# Tuning a nanobody against a DUF3168 protein

The target was a DUF3168 domain-containing protein from Lactobacillaceae, or possibly one domain of it.

Target sequence: MASPEEDILSTVKSALKDLTVPSYFEGHKHLPALPYITISLSSVQEQHQLRTKEVIKATLAIDLYIDPAKTGQAYSIGRDMINRLQKVQGKEWWSQYNDYSLRTLQNEINGQPVLRLAFLVDYLIYSIKRGA

Starting nanobody, numbered sequentially along the chain: QVQLQESGGGLVEAGGSLRLSCLGSGLFLSLKDMGWFRQAPGKEREFVASINRSGDTTNYADSVKGRFTISRDNAKNTVYLQMSSLKPEDTAVYYCAGGTDEFISVWGQGTQVTVSS

Here is the predicted structure of the unmutated complex.
């Protein structure tokens, strides 16, 4: 039985499976060739506005790493990714896409410059199991 | 693809009753389960009720238990929310939602319910 956080993470991973760029959960020890996407849980926040309901906001950190010379392709991949994530429903817990933000950063991997599109994607997750 | 359309909202006096309908088009039976959510001005969307594909398992938010009943008619591609003993705090836009066995969600555009005191 997956926790709400585990459910949304695995579901997002599934939703990105058909992108042209492979995705991995963060902490993968074998760095793949560019481009690639990493997925992790950035934060969880209890929704105080709904005190009588157990609703959390889960923020996923989804990072696209790509050759800096391919900035246009990076934003195109990011748009396709977000379009898919906007339709995601958790498999075990009722959930709803909320919002996203993007920061474009320059990182370094093994001494080589890498473009990083750092997305934060929010989902509202309700404490209501989906039916079987 | 599946599209959902709510209807049946309106203005009703406290203590009254209202029945919402959610008509599905396209691959309606591909939806594993269906639900109703609501959103009052300035608040986040909240869960109201859900029903599985066969209709034999339902869930309700505590605030509506005993007053609201969710049901579905798969032959008509429709989900209903029967609301009774309505209170001003039930005032909200009501959304119909569904999800596939995989991970795709579908939401309707919403129908306004206003309960006057």
């Amino acid at each position: 039985m997956a926790s709400p956080e585990e459910d949304i993470l695995s579901t997002v991973k599934s939703a990105l499976k058909d992108l042209t760029v492979p995705s991995y959960f963060e902490g993968h020890k074998h760095l793949p060739a560019l481009p690639y996407i990493t997925i992790s849980l950035s934060s969880v926040q209890e929704q105080h506005q709904l005190r009588t309901k157990e609703v959390i906001k889960a923020t996923l950190a989804i990072d696209l790493y790509i050759d800096p010379a391919k900035t246009g392709q990076a934003y195109s991949i990011g748009r396709d990714m977000i379009n898919r994530l906007q339709k995601v429903q958790g498999k075990e817990w009722w959930s709803q896409y909320n919002d996203y933000s993007l920061r474009t950063l320059q990182n370094e991997i093994n001494g080589q410059p890498v473009l990083r599109l750092a997305f934060l994607v929010d989902y509202l997750i309700y404490s209501i199991k989906r039916g079987a | 693809q599946v599209q959902l359309q709510e209807s049946g909202g309106g203005l009703v006096e406290a203590g009254g009753s209202l029945r919402l309908s959610c008509l599905g088009s396209g691959l309606f039976l591909s939806l594993k389960d269906m639900g109703w959510f609501r959103q009052a001005p300035g608040k986040e969307r909240e869960f109201v009720a859900s029903i599985n594909r066969s209709g034999d398992t339902t869930n309700y938010a505590d605030s509506v238990k005993g007053r609201f009943t969710i049901s579905r008619d798969n032959a008509k591609n429709t989900v209903y929310l029967q609301m009774s003993s309505l209170k001003p705090e039930d005032t909200a836009v009501y959304y119909c939602a569904g999800g596939t066995d995989e991970f795709i969600s579908v939401w309707g555009q919403g129908t306004q319910v206003t309960v006057s005191s």

Plausible as they may look, the structures and binding effects below are only predictions, not measurements.

## Round 1: F103→G

F103, in the nanobody's CDR3, rested against target residues T11, S14 and A15, while its backbone hydrogen-bonded to that of target Q89. Predicted engagement of the target intensified with the F103→G variant, which became the incumbent.

Glycine gave up the ring's contacts but kept the backbone bond, and nanobody N52 gained a hydrogen bond to the backbone of target A132. The ring may have cost more in crowding than it earned in packing.

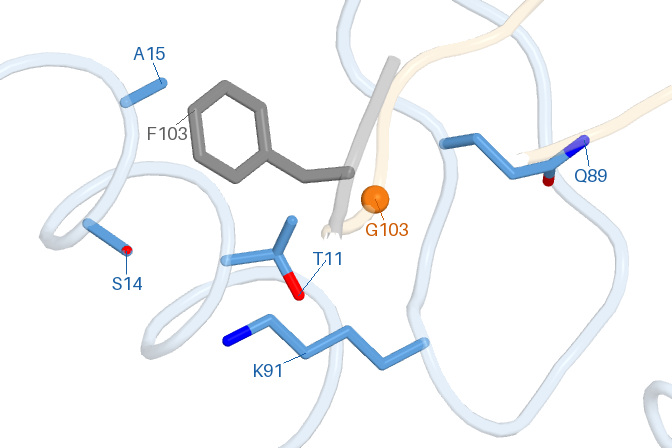
F103→G beside target T11, S14, A15, Q89 and K91, with the old side chain in gray, the new one in orange and target residues in blue. Here and below, any dashes link polar atoms that lie close in one sampled model; the discussion ignores those that don't recur across predictions.

## Round 2: M34→F

M34, in CDR1, only grazed target W94. The computed effect of M34→F on binding was roughly neutral, and the incumbent stayed.

Phenylalanine made the same glancing contact. An aromatic ring can pack well with tryptophan, but this position apparently offered too little access to W94 for that to matter.

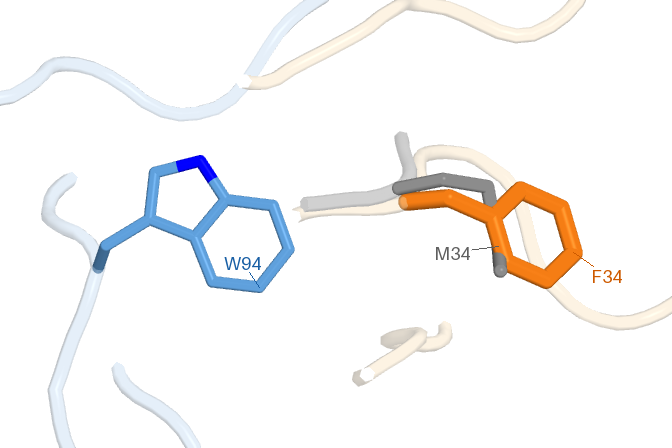
M34→F with target W94.

## Round 3: G98→E

G98, in CDR3, lay just within reach of target Q89 and W94. Set against G98→E, the incumbent was predicted to be by far the better binder.

The variant could not be placed reliably on the target, so its contacts were unknown. A long, charged side chain may have found neither room nor water where glycine had fitted.

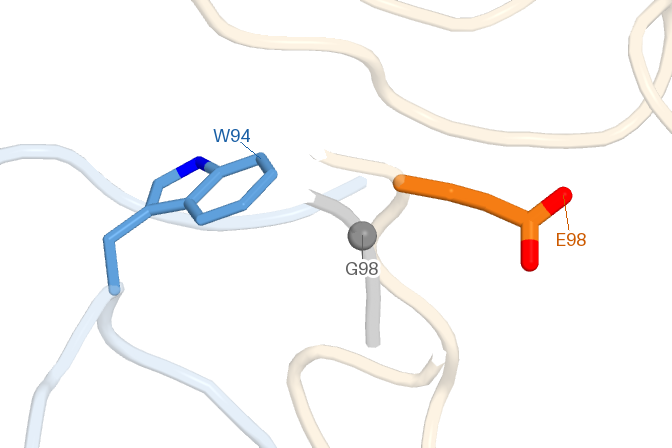
G98→E with target W94.

## Round 4: I104→D

CDR3's I104 brushed target K87 and Q89. I104→D sharply weakened predicted binding and was dropped.

No dependable binding arrangement emerged. Aspartate near a lysine might suggest a salt bridge, but proximity does not guarantee one. Isoleucine's hydrophobic, branched shape may have been supporting the loop.

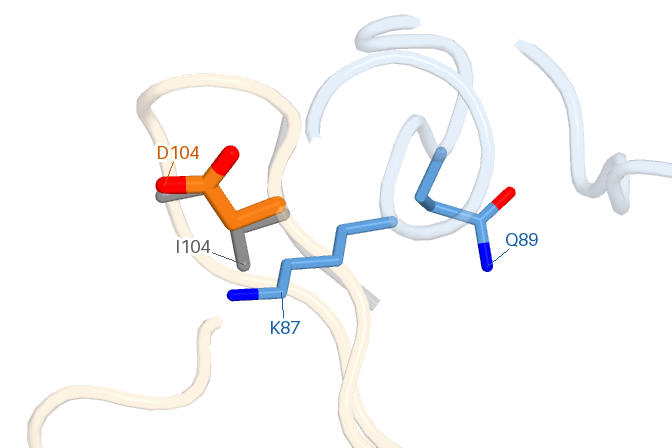
I104→D with target K87 and Q89.

## Round 5: G99→L

G99, also in CDR3, hydrogen-bonded through its backbone to target R130. When G99→L was introduced, the modelled complex was much weaker, so glycine stayed.

The variant's position on the target was uncertain. Leucine has the same backbone bonding groups, but it adds bulk and cannot adopt all of glycine's conformations. Either could have disturbed the approach to R130.

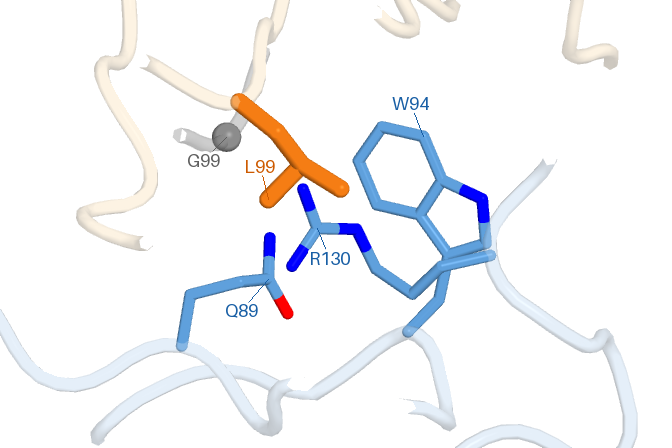
G99→L laid onto the earlier design's pose, with target Q89, W94 and R130.

## Round 6: D33→G

D33, in CDR1, sat against target W94 and R130, formed a salt bridge with R130 and hydrogen-bonded to the backbone of target G131. It would seem that D33→G left predicted affinity far lower, and it was not kept.

There was no trustworthy complex to inspect. Removing the side chain took away charge, hydrogen bonding and packing together, so this round could not separate their contributions.

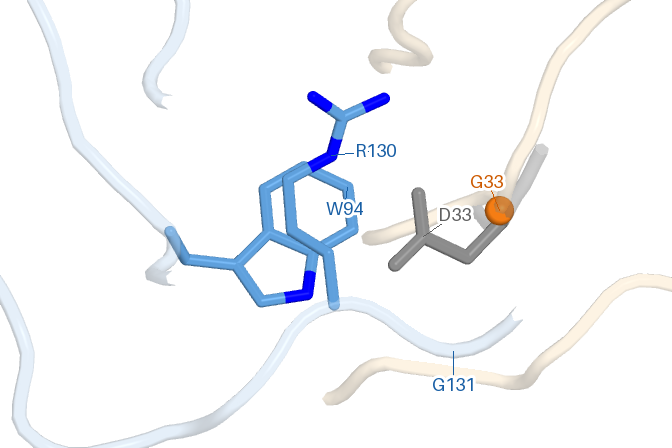
D33→G with target W94, R130 and G131.

## Round 7: D33→N

Asparagine offered a similarly sized, neutral replacement for the nanobody aspartate paired with target R130. Modelled engagement waned steeply with D33→N, and the incumbent held.

This variant also lacked a reliable placement. Since asparagine preserves much of aspartate's shape and can still hydrogen-bond, the result pointed to the negative charge as the important feature.

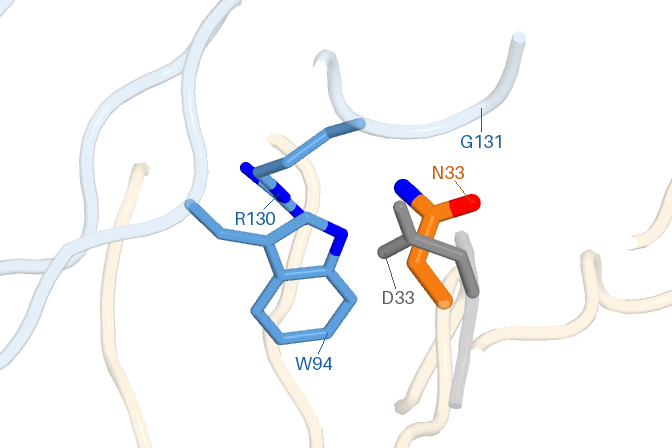
D33→N with target W94, R130 and G131.

## Round 8: D33→W

This substitution put a large aromatic ring in place of nanobody D33, beside target W94 and R130. The predicted effect of D33→W on binding was strongly negative, and it was discarded.

No convincing complex formed. Tryptophan can stack with arginine or another tryptophan, but here that possibility apparently could not replace a compact acid's salt bridge.

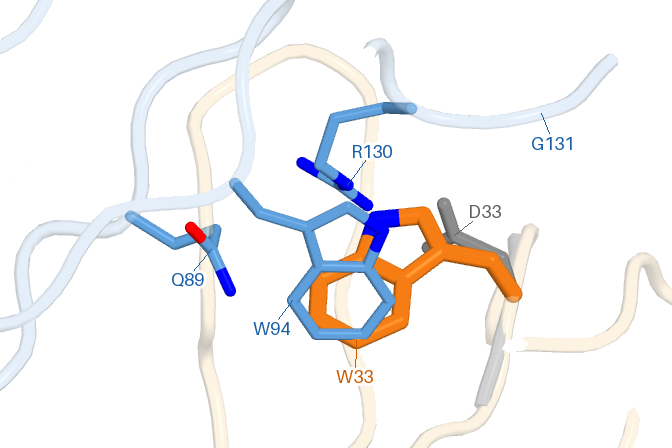
D33→W laid onto the earlier design's pose, with target Q89, W94, R130 and G131.

## Round 9: G103→P

The incumbent's G103 met target Q89 backbone to backbone. With G103→P, the incumbent was expected to remain the better binder by a wide margin.

How the variant would sit was unresolved. Proline restricts the backbone and lacks an amide hydrogen, so it probably suited a close backbone pairing poorly.

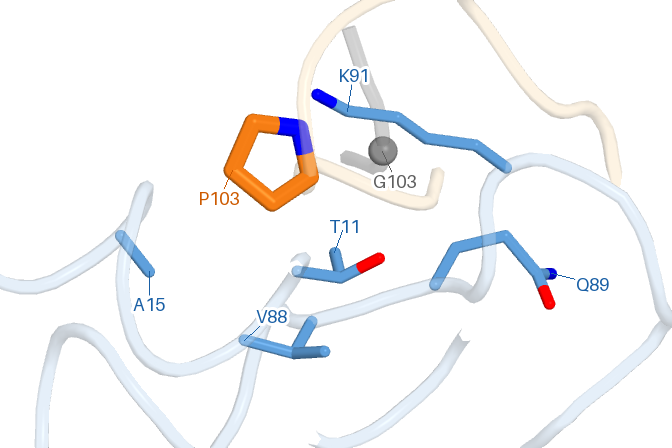
G103→P with target T11, A15, V88, Q89 and K91.

## Round 10: D33→Y

Tyrosine brought a ring and a hydroxyl to nanobody position 33, where aspartate contacted target W94, R130 and G131. D33→Y greatly weakened computed binding and was set aside.

The model settled on no credible arrangement. Small, polar and aromatic replacements had all fared badly, and their shared lack of negative charge was the simplest explanation.

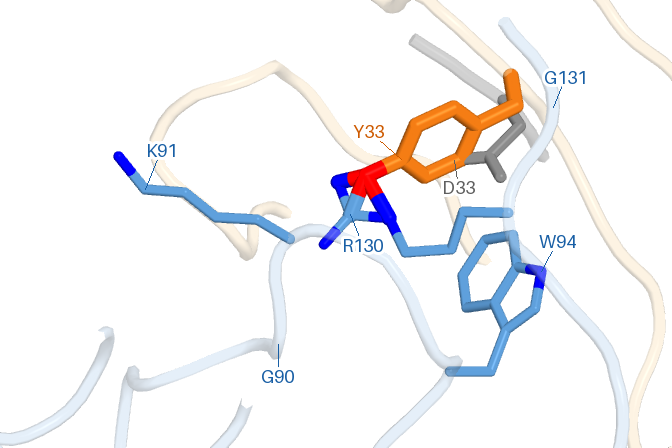
D33→Y with target G90, K91, W94, R130 and G131.

## Round 11: G103→V

Valine added a small branched side chain at nanobody G103, the backbone partner of target Q89. With G103→V in place, the predicted complex was far weaker, and glycine was retained.

Valine kept the Q89 bond and touched target T11. However, nanobody K32 and N52 lost their hydrogen bonds to the backbones of target K91 and A132, respectively. The added bulk may have shifted the nanobody, buying a local contact at the expense of others.

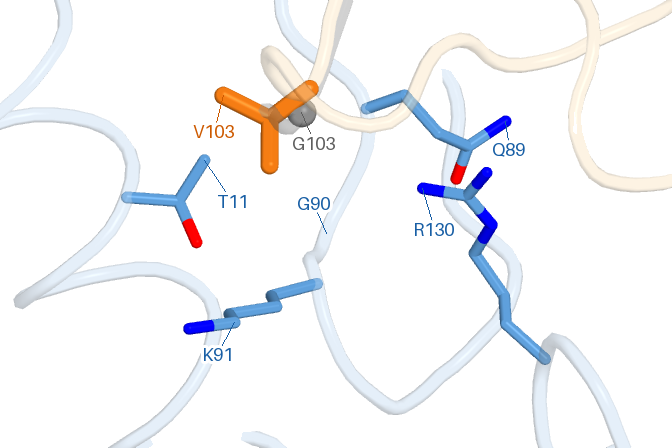
G103→V with target T11, Q89, G90, K91 and R130.

## Round 12: S105→G

S105, in CDR3, hydrogen-bonded to the backbone of target K87 through both its own backbone and its side chain, and leaned on target Q89. S105→G appeared to leave predicted affinity higher, and it joined F103→G in the incumbent.

Only the backbone bond to K87 remained at this position, and nanobody N52 stopped packing against target G131. Those losses did not explain the gain. Perhaps glycine let the loop lie more comfortably along the target.

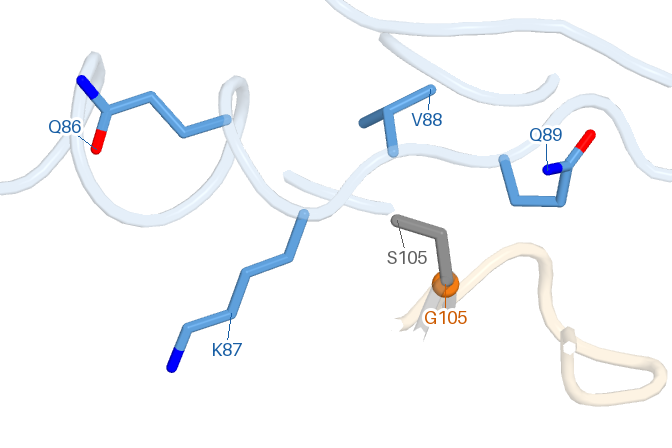
S105→G with target Q86, K87, V88 and Q89.

## Round 13: G35→D

G35, at the end of CDR1, made only slight contact with target W94. Computed engagement fell away heavily with G35→D, leaving the incumbent unchanged.

The variant had no well-defined placement. Aspartate may have crowded the tryptophan or buried a charge without a partner.

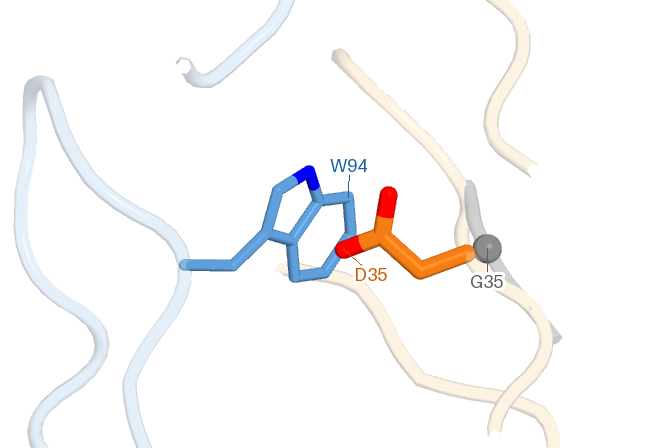
G35→D laid onto the earlier design's pose, with target W94.

## Round 14: T100→Y

T100, in CDR3, used its backbone to hydrogen-bond with target R130. The modelled effect of T100→Y on binding was positive, and it was carried forward alongside G103 and G105.

Tyrosine kept that bond, and the contact changes came elsewhere. Nanobody K32 gained a hydrogen bond to the backbone of target G131, and framework E44 formed a salt bridge with target K57. Less favorably, nanobody R38 came near the similarly positive target R51. With no new contact from the ring itself, the benefit may have come from a subtle reseating of the nanobody.

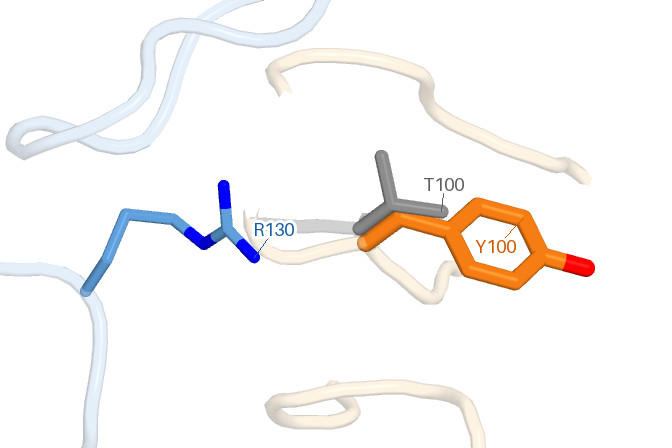
T100→Y with target R130.

## Round 15: I104→F

Phenylalanine offered a larger hydrophobe in place of nanobody I104, which lightly touched target K87 and Q89. The incumbent was predicted to bind far better than the I104→F variant and kept its place.

No reliable complex was found. Taken with the aspartate result, this suggested that isoleucine's particular size and shape mattered, and that hydrophobicity alone was insufficient.

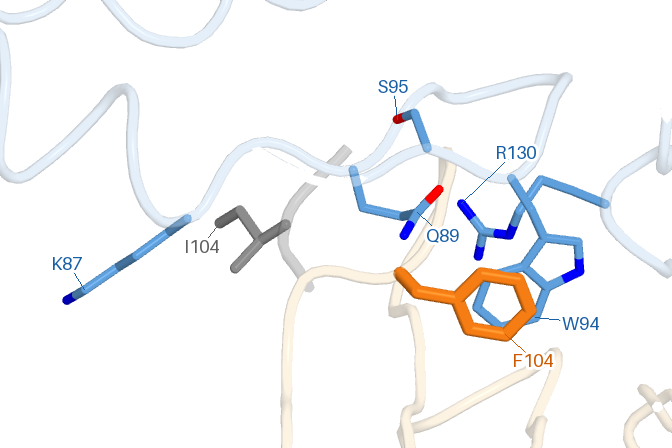
I104→F with target K87, Q89, W94, S95 and R130.

## Round 16: G103→F

This substitution restored the starting residue at nanobody position 103, where glycine paired with the backbone of target Q89. G103→F substantially weakened predicted binding and was not adopted.

The ring again reached target S14 and A15, and the Q89 bond survived. But nanobody E44 lost its salt bridge to target K57 and its packing against target L124, while the R38–R51 like-charge pair separated. As with valine, a side chain here seemed to unsettle contacts elsewhere.

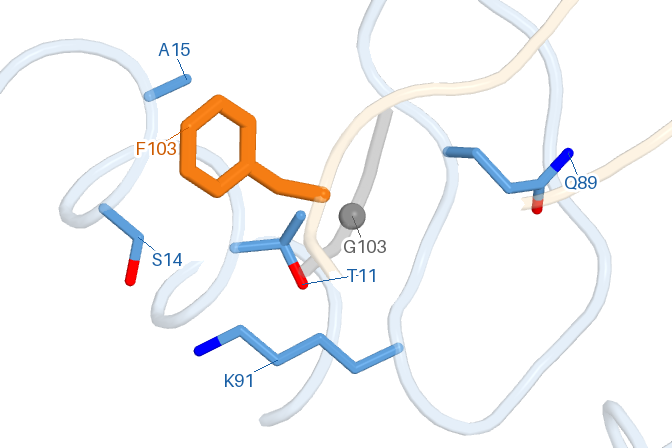
G103→F with target T11, S14, A15, Q89 and K91.

## Round 17: G105→Y

The incumbent's G105 made a backbone hydrogen bond with target K87. When G105→Y was introduced, the computed complex was much weaker, and glycine remained.

The variant could not be positioned with any certainty. Glycine had beaten both serine and tyrosine, consistent with a site that favored minimal bulk or extra backbone freedom.

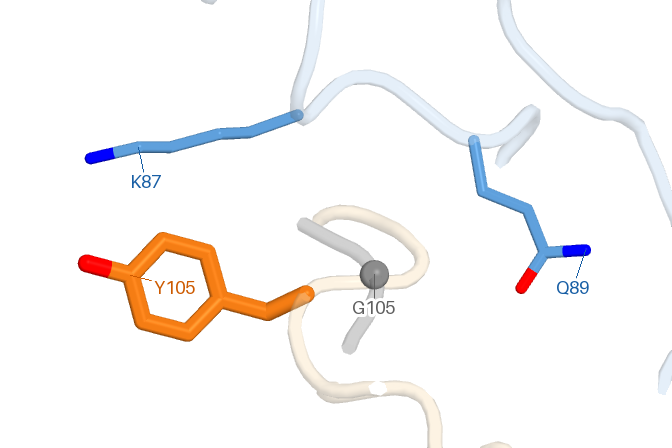
G105→Y with target K87 and Q89.

## Round 18: R53→T

The nanobody's R53, in CDR2, had no persistent contact with the target. R53→T apparently left predicted affinity far lower, so the incumbent stood.

Threonine made no consistent contact either, leaving the drop unexplained by the interface. An effect on loop shape or overall charge was possible.

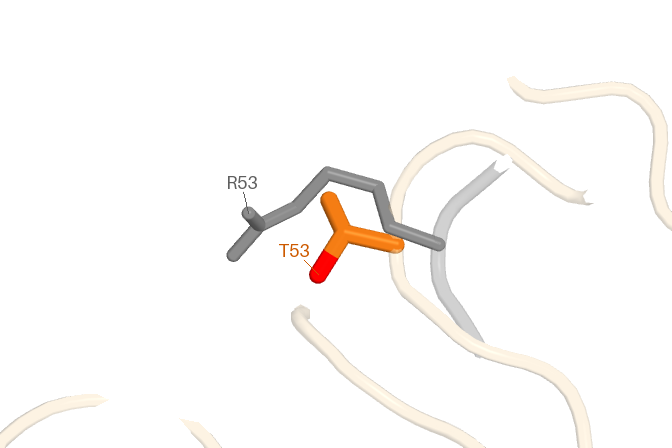
R53→T, with no target residue close enough to be drawn.

## What this target wants

The best design came from round 14 and combined F103→G, S105→G and T100→Y. Its modelled interface was well defined, and it was predicted to bind far better than the starting nanobody.

Final sequence: QVQLQESGGGLVEAGGSLRLSCLGSGLFLSLKDMGWFRQAPGKEREFVASINRSGDTTNYADSVKGRFTISRDNAKNTVYLQMSSLKPEDTAVYYCAGGYDEGIGVWGQGTQVTVSS

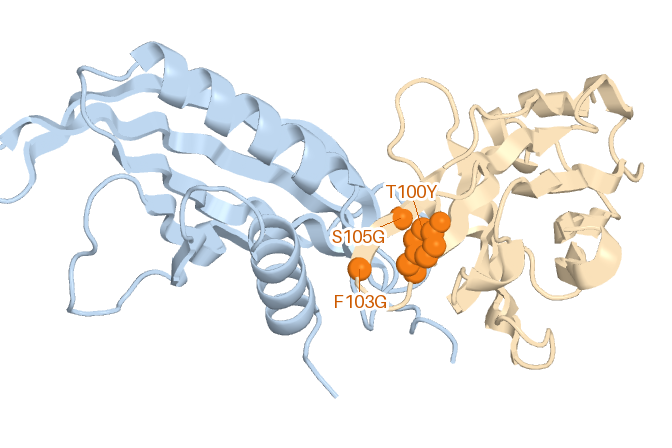
The final complex, with the target in pale blue, the nanobody in pale orange and side chains that differ from the start as orange spheres.

The predictions favored a compact acid at nanobody position 33, facing target R130, with further hydrogen bonds to that arginine from the backbones of G99 and Y100. Tyrosine was preferred to threonine at 100, probably indirectly. Along target K87 and Q89, they favored backbone pairing through glycines at 103 and 105, with isoleucine retained between them.

The nanobody's framework supplied much of the remaining interface. Aromatic F37 and F47 covered target W94, Y126 and I128 between them, R45 and W107 lay against target Q96, and acidic E44 paired with target K57. These positions were never varied, so their preferences remained untested.

The predictions argued against losing the charge at nanobody position 33, adding side chains at 103 or 105, placing acids at 35, 98 or 104, or adding bulk at 99 or 104. They also favored keeping R53 despite its lack of steady contact, while position 34 tolerated either methionine or phenylalanine. In CDR3, room for the backbone to pair with the target seemed to matter more than extra side-chain contact.